Interviewer: What surface of the target does this nanobody cover?

Designer: A patch of strands and adjoining loops on a lipoyl-binding domain-containing protein from Desulfobulbaceae, where hydrophobic side chains lie among charged ones. The complexes are computer models, and every binding outcome is a prediction drawn from them.

Interviewer: The target sequence is: MITVNNQTYNVTVALADGSQVPTAGGITVAPAAAAAPEKEGTDVDAPTPGNIIKILVDVGENVVVNQPLVVMEAMKMESEVNAPCAGKILAIHVGAGDAVQASESLLTIG

The starting nanobody is: QVQLVESGGGLVQPGGSLRLSCVASGFTDDDYYDNWFRQAPGKEREFVAGVNSDGRGTYYADSVKGRFTVSRDDAKNTVYLQMNSLKPEDTGVYYCKRVFLYDDFSLWGQGTQVTVSS

Predicted structure:
Amino acid sequence: MITVNNQTYNVTVALADGSQVPTAGGITVAPAAAAAPEKEGTDVDAPTPGNIIKILVDVGENVVVNQPLVVMEAMKMESEVNAPCAGKILAIHVGAGDAVQASESLLTIG
Amino acid sequence: QVQLVESGGGLVQPGGSLRLSCVASGFTDDDYYDNWFRQAPGKEREFVAGVNSDGRGTYYADSVKGRFTVSRDDAKNTVYLQMNSLKPEDTGVYYCKRVFLYDDFSLWGQGTQVTVSS
Repeated sequence: MITVNNQTYNVTVALADGSQVPTAGGITVAPAAAAAPEKEGTDVDAPTPGNIIKILVDVGENVVVNQPLVVMEAMKMESEVNAPCAGKILAIHVGAGDAVQASESLLTIG
Repeated sequence: QVQLVESGGGLVQPGGSLRLSCVASGFTDDDYYDNWFRQAPGKEREFVAGVNSDGRGTYYADSVKGRFTVSRDDAKNTVYLQMNSLKPEDTGVYYCKRVFLYDDFSLWGQGTQVTVSS
């Protein structure tokens, strides 16, 4: 069914949604995953096994490349895990006192 | 008890230099990282530079590397940010932050204004 005046679009969401019309084909403009963040984010992984001493940042904070994010201890030495990219901290997966393995995700930047 | 107070901001021409100081008052026997952040009007606060707990590791945002130097004088409990070759893009309020490694909190200073303009 369809039709329409000139444009059919499989477009069913006109007014009620308050968004603009869907694609030609309707409607569903492909999801314009519109508001979605373009990507899931980048995990920042532990470079070695060790213990987390401190998380230097909070969720929601903007970070830049090379900014220290996490202080951890391995083999009785403190070291920092630094941001590999700029972005916003989306989630922190560890806390002070946690033991982690190499390659375990410590936090996610988006 | 422990407070951070920044100073040294001001108006300077492009190409000029300023040295910011962040004096920590009060006592603590914890280790800490000290960081400088800045915030331009209408923008989010961004990291500028930092120094690690023993004073030997320093970190810089790419936008300031080579122009800014962070250091810390433990005897005066003061962290410094030497800013050279200043650009208009460096304008903003500069804050110091101290993150204690073995306590649950961190400290922020009140900020000092840096304006780079002809």

Numbering runs sequentially along each chain, without an antibody scheme. Each mutant is compared with the reference, the best design so far.

Take F100Q. The binder's Phe100, in CDR3, hydrogen-bonds through its backbone to the target's Lys54. Should this mutant keep, gain or lose binding?

Designer: It is likely to lose binding. Gln100 only grazes Lys54, and the binder's Leu101 slips off that residue too. The phenyl ring may help hold the loop in shape.

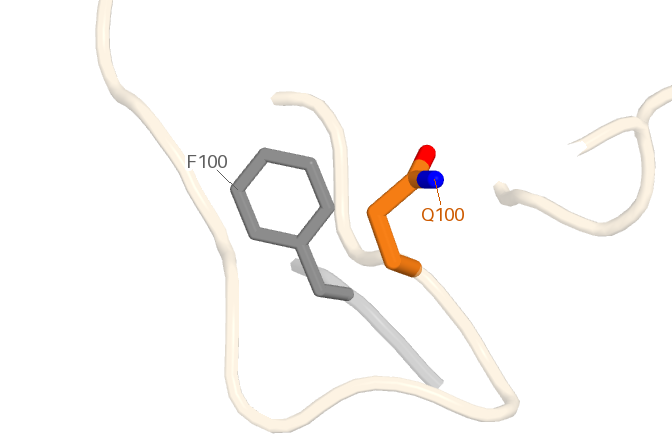
The F100Q swap, with no target residue near enough to draw; close-ups show old side chains in gray, new ones in orange and target residues in blue. In every panel, a dashed line is a polar contact in that particular model; the text goes by what most predictions agree on, which may be fewer bonds.

Interviewer: In N52R+L101R, Asn52 of CDR2 starts out brushing the target's Glu80, while Leu101 rests on its Lys54 and Val71. Is binding predicted to strengthen or weaken?

Designer: Predicted to weaken. Arg52 forms a salt bridge with Glu80, and Arg101 with Glu78 and Glu80, but binder positions 99 and 101 stop packing on Lys54. The new charge pairs may not repay that loss, though neither swap is isolated.

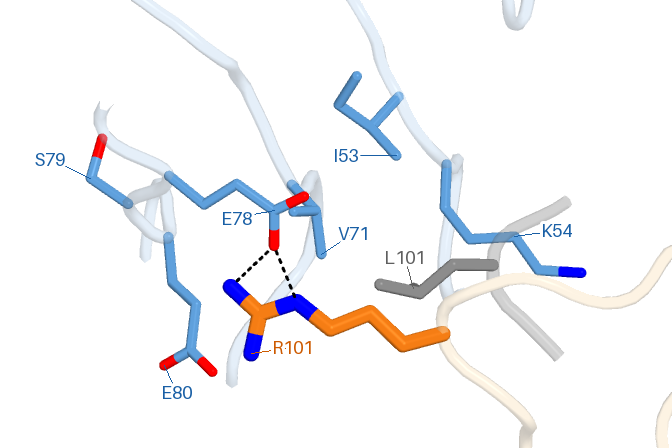
L101R with target residues including Lys54, Val71, Glu78 and Glu80.

Interviewer: Val99 lies against the target's Lys54 and Leu56, and Tyr102 against its Ile53. Should I worry that V99Y+Y102K might wreck binding?

Designer: Yes, binding is predicted to worsen sharply. No reliable bound arrangement emerges, so there are no contacts to show which swap is responsible.

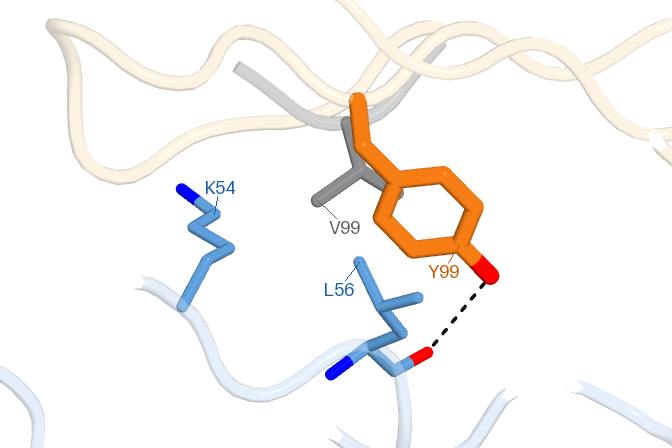
V99Y beside target Lys54 and Leu56.

Interviewer: Evaluate D34N against the reference. Asp34, in CDR1, has no lasting contact with the target.

Designer: It probably outperforms the reference, and takes its place. Asn34 makes no lasting contact either, but the binder's Tyr33 gains the target's Pro68, its Arg45 backbone bonds to Asn62, and its Lys97 pairs with Asp58. Binder Asp31 no longer sits near the like-charged Glu78, although Tyr59 loses a hydrogen bond to Glu80. Shedding negative charge plausibly suits this acidic surface.

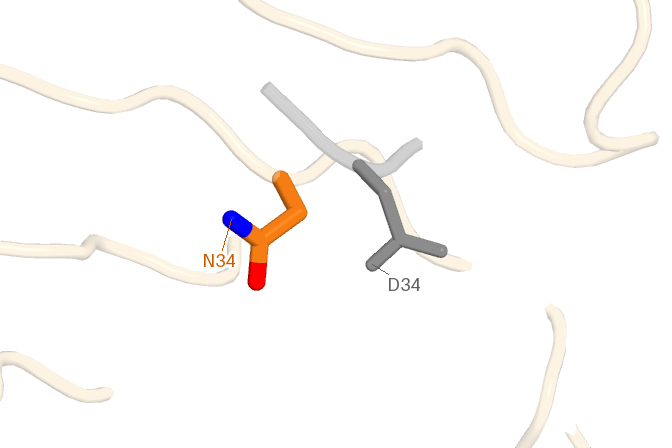
D34N, with no target residue near enough to draw.

Interviewer: With Asn34 carried forward, does V99I keep, gain or lose binding? Val99 still sits on the target's Lys54 and Leu56.

Designer: Likely to keep it. Isoleucine meets the same residues, and its extra carbon seems to add little. The reference retains valine.

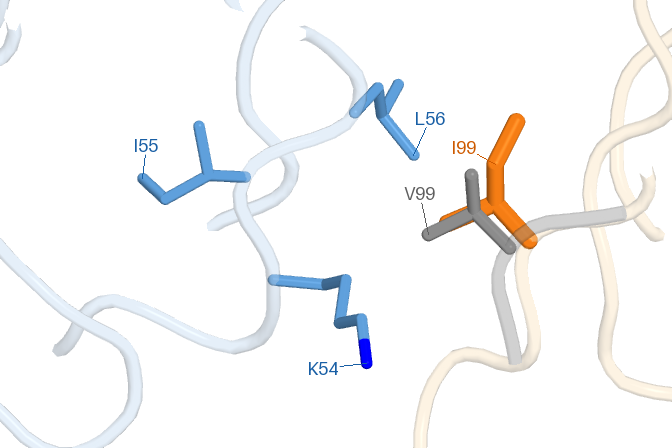
V99I beside target Lys54, Ile55 and Leu56.

Interviewer: In CDR1, Tyr33 covers the target's Leu56, Pro68, Val71 and Glu80, hydrogen-bonding to the last. Asn35 skims its Leu56 and Gln67. Does Y33K+N35D strengthen or weaken predicted binding?

Designer: It is predicted to weaken it greatly. Lys33 forms a salt bridge with Glu80 but leaves Val71, and Asp35 holds no stable contact. The binder's Glu44, Arg45 and Lys97 also lose links to Lys88, Asn62 and Asp58, respectively. Lysine may replace a broad ring poorly, but either swap could contribute.

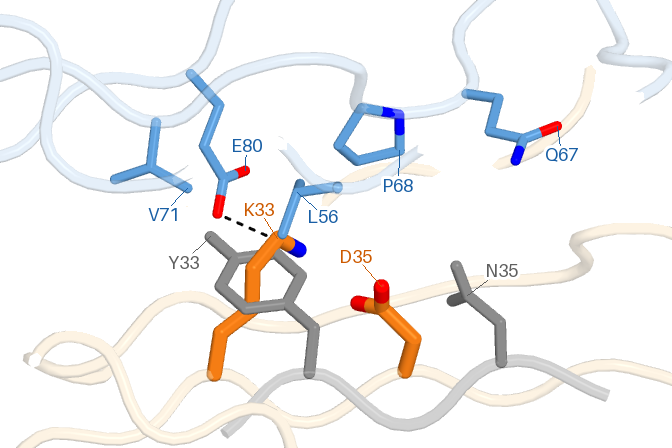
Y33K+N35D with target Leu56, Gln67, Pro68, Val71 and Glu80.

Interviewer: Tyr59, in CDR2, leans on the target's Pro68. Is Y59K cause for worry?

Designer: Yes, predicted binding falls a long way. Lys59 reaches Pro68 and Asn82, but the binder's Tyr33 comes off Pro68, and its Glu44 and Arg45 lose their links to Lys88 and Asn62. A flat ring against proline may seat the binder better than a flexible chain.

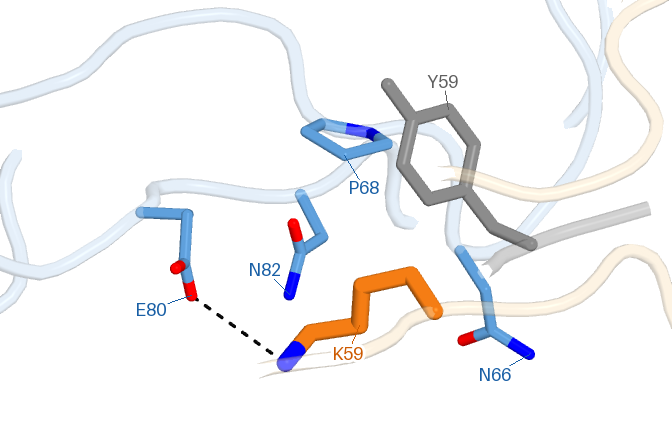
Y59K with target Asn66, Pro68, Glu80 and Asn82.

Interviewer: How does Y33I+D104E compare with the reference? Tyr33 spans the target's Leu56, Pro68, Val71 and Glu80, while Asp104 in CDR3 only brushes its Lys54.

Designer: It probably underperforms. The binder shifts, and Ile33 keeps Leu56 and Glu80 but loses Pro68, Val71 and the hydrogen bond. Glu104 remains marginal. Isoleucine's shorter reach is a plausible cause, though the swaps are not separated.

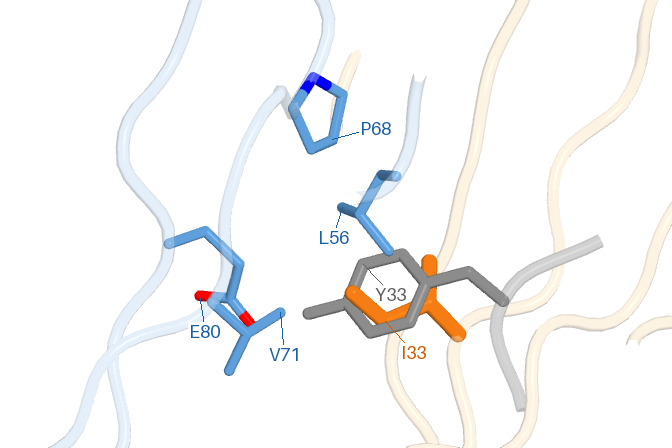
Y33I with target Leu56, Pro68, Val71 and Glu80.

Interviewer: In the reference, Tyr102 lies on the target's Ile53 and hydrogen-bonds to its Glu78. Does Y102L keep, gain or lose binding?

Designer: Likely to lose it. Leu102 holds on to neither, and the binder's Asp31 is again close to Glu78. Tyrosine apparently suits this spot by offering a ring to the hydrophobic residue and a hydroxyl to the acid.

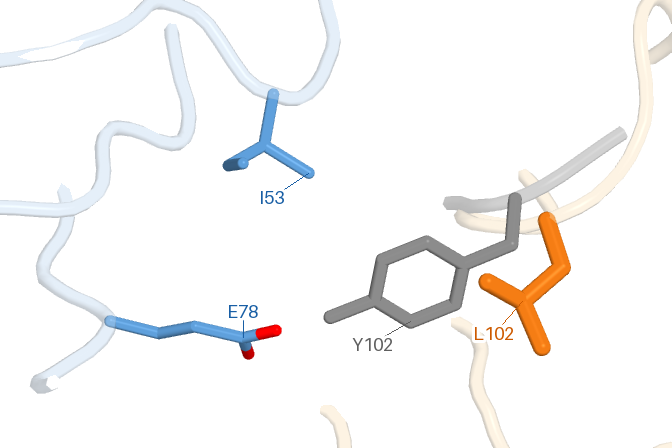
Y102L beside target Ile53 and Glu78.

Interviewer: Y59H puts histidine where tyrosine meets the target's Pro68. Is predicted binding stronger or weaker?

Designer: Weaker, though the predicted drop is less than with lysine. His59 touches Pro68 and Glu80, but the binder's Tyr33 again loses Pro68, and its Arg45 and Lys97 let go of Asn62 and Glu61. A smaller, more polar ring seems only a partial substitute.

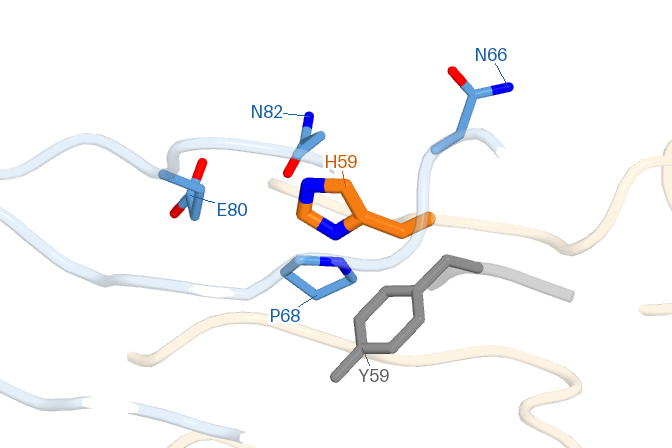
Y59H with target Asn66, Pro68, Glu80 and Asn82.

Interviewer: Asn35 lightly touches the target's Leu56 and Gln67. Should N35D alone worry me?

Designer: Yes, binding is predicted to worsen. Asp35 just grazes Gln67, so the contacts explain little, but added negative charge may be unwelcome here. Y33K+N35D fares worse still, suggesting that Lys33 carries its own cost.

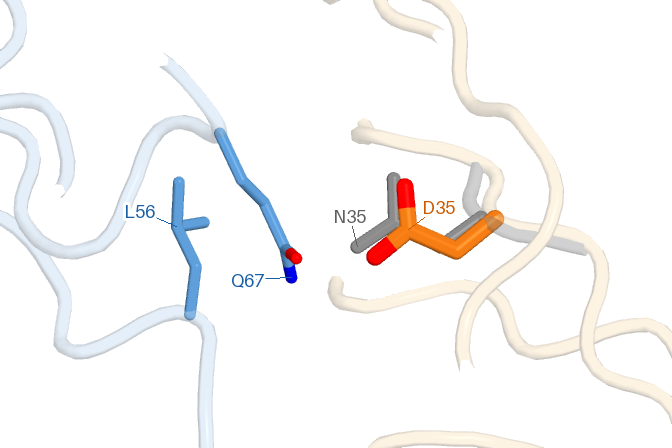
N35D beside target Leu56 and Gln67.

Interviewer: Evaluate K97N+F105K, both in CDR3. Lys97 forms salt bridges with the target's Asp58 and Glu61, and Phe105 is at the fringe of its Lys54.

Designer: It probably underperforms the reference by a wide margin, and the model cannot place it with confidence. Losing the salt bridges could explain that, but F105K may contribute.

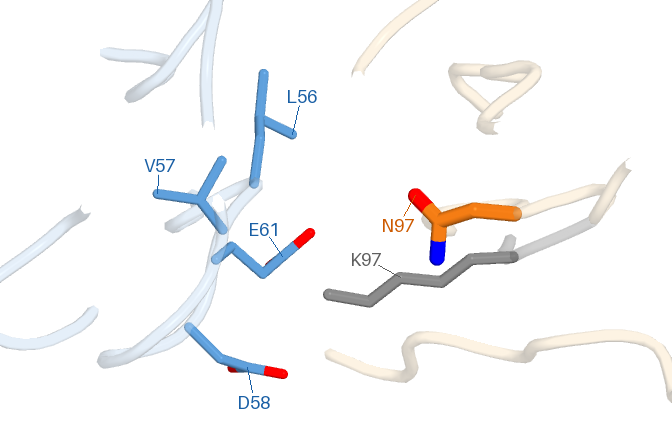
K97N with target Leu56, Val57, Asp58 and Glu61.

Interviewer: In V99I+D103Y, Val99 starts on the target's Lys54 and Leu56, and the Asp103 backbone bonds to Lys54. Is binding kept, gained or lost?

Designer: Likely gained, making this the new reference. Ile99 and Tyr103 preserve those same contacts, which leaves the gain unexplained. Since V99I alone changes little, D103Y probably accounts for it, by itself or together with isoleucine. Removing another acid may help.

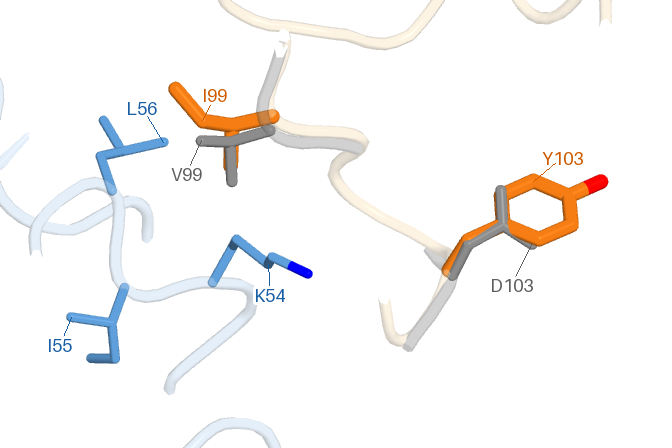
V99I+D103Y with target Lys54, Ile55 and Leu56.

Interviewer: The reference now carries Asn34, Ile99 and Tyr103, with Ile99 against the target's Lys54 and Leu56. Does I99F strengthen or weaken predicted binding?

Designer: Predicted to weaken it. Phe99 keeps those partners, but the binder's Arg45, Tyr59 and Lys97 lose Asn62, Gln67 and Glu61, respectively. A bulky ring may nudge the rest of the interface out of place.

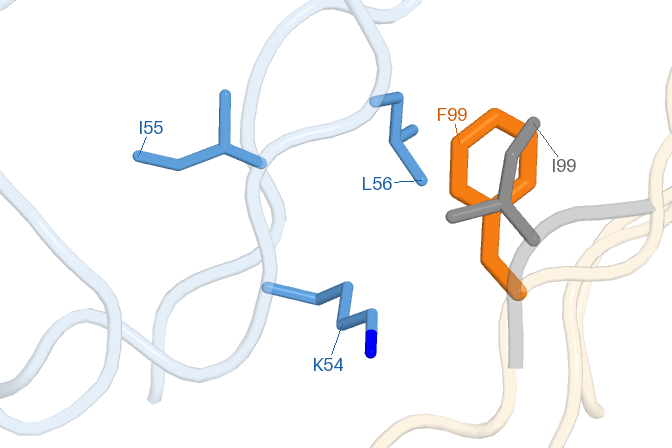
I99F beside target Lys54, Ile55 and Leu56.

Interviewer: Should I worry about I99F+F105E? Ile99 has those same partners, and Phe105 hardly reaches the target's Lys54.

Designer: Yes, predicted binding worsens greatly, more than with I99F alone. Phe99 still packs, Glu105 stays peripheral, and the links to the target's Asn62 and Glu61 again go. The contacts don't explain the extra cost; added negative charge or lost ring support for the loop might.

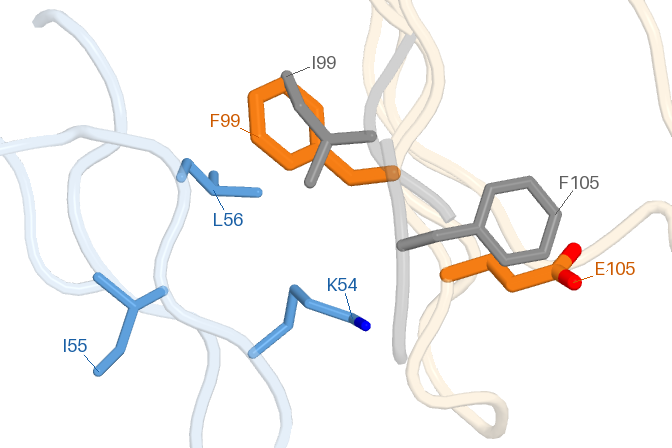
I99F+F105E with target Lys54, Ile55 and Leu56.

Interviewer: Evaluate K97N by itself. Lys97 still pairs with the target's Asp58 and Glu61.

Designer: It probably falls far below the reference, with no dependable binding pose. This isolates the swap, and suggests that the acidic pair needs a long, positive side chain, which asparagine cannot supply.

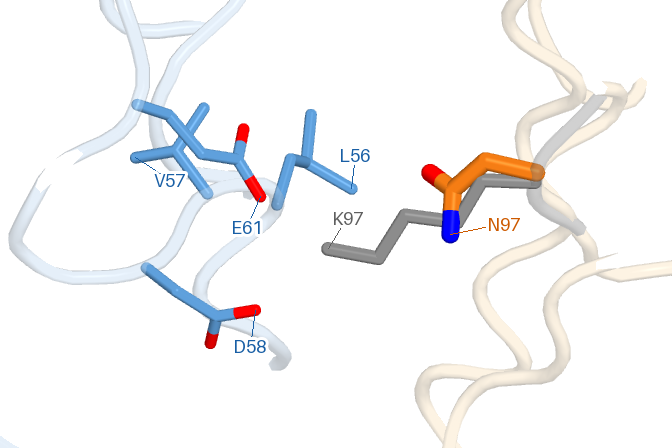
K97N laid onto the reference's pose, with target Leu56, Val57, Asp58 and Glu61.

Interviewer: Does Y33P keep, gain or lose binding? Tyr33 still covers the target's Leu56, Pro68 and Val71 and bonds to its Glu80.

Designer: Likely to lose a great deal, and the model settles on no trustworthy complex. Proline removes the aromatic ring and hydroxyl, and may also distort CDR1.

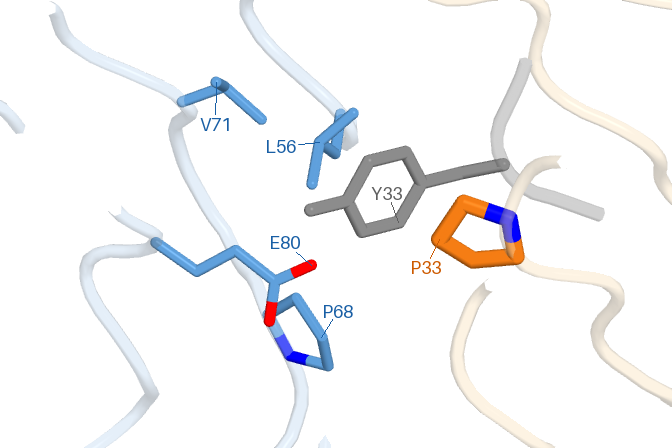
Y33P with target Leu56, Pro68, Val71 and Glu80.

Interviewer: Y33F+F105H changes that same tyrosine, along with the phenylalanine that skims the target's Lys54. Is predicted binding stronger or weaker?

Designer: Much weaker, by prediction. Phe33 preserves the packing but cannot hydrogen-bond to Glu80, and His105 has no lasting contact. The binder's Tyr59 and Lys97 also lose Gln67 and Glu61. The hydroxyl may matter, but F105H could share the blame.

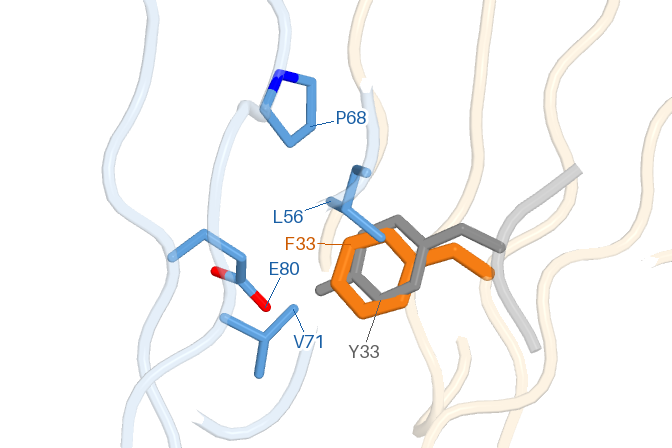
Y33F with target Leu56, Pro68, Val71 and Glu80.

Interviewer: Which design comes out best overall?

Designer: D34N+V99I+D103Y, which is predicted to bind far better than the start and has a confidently modelled interface.

Its sequence is: QVQLVESGGGLVQPGGSLRLSCVASGFTDDDYYNNWFRQAPGKEREFVAGVNSDGRGTYYADSVKGRFTVSRDDAKNTVYLQMNSLKPEDTGVYYCKRIFLYYDFSLWGQGTQVTVSS

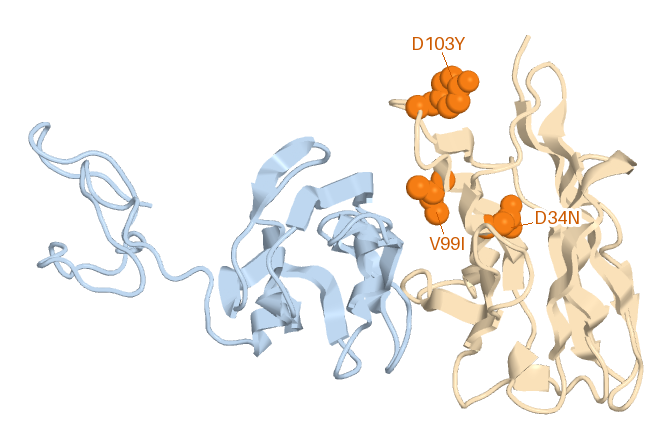
The whole final complex, with the target pale blue, the binder pale orange and the side chains that differ from the start as orange spheres.

Interviewer: What does this target want from a binder?

Designer: The predictions favor a lysine at binder position 97, facing the target's Asp58 and Glu61, and tyrosines where hydrophobic and polar groups meet. Tyr33 covers Leu56, Pro68 and Val71 while bonding to Glu80, Tyr59 rests on Gln67 and Pro68, and Tyr102 spans Ile53 and Glu78.

Around the target's Lys54, they favor valine or isoleucine at binder position 99, leucine at 101, and backbone hydrogen bonds from Phe100 and Tyr103. The framework also takes part, with Glu44 reaching the target's Lys88 and Asn62, Arg45 its Asn62, and Phe47 its Val64 and Gln67, though no mutant tests these directly.

Neutral residues fare better than aspartate at binder positions 34, 35 and probably 103. The predictions argue against a bulky ring at 99, against trading packing for new salt bridges, and against assuming that a residue with little target contact, such as Asn35 or Phe105, is free to change.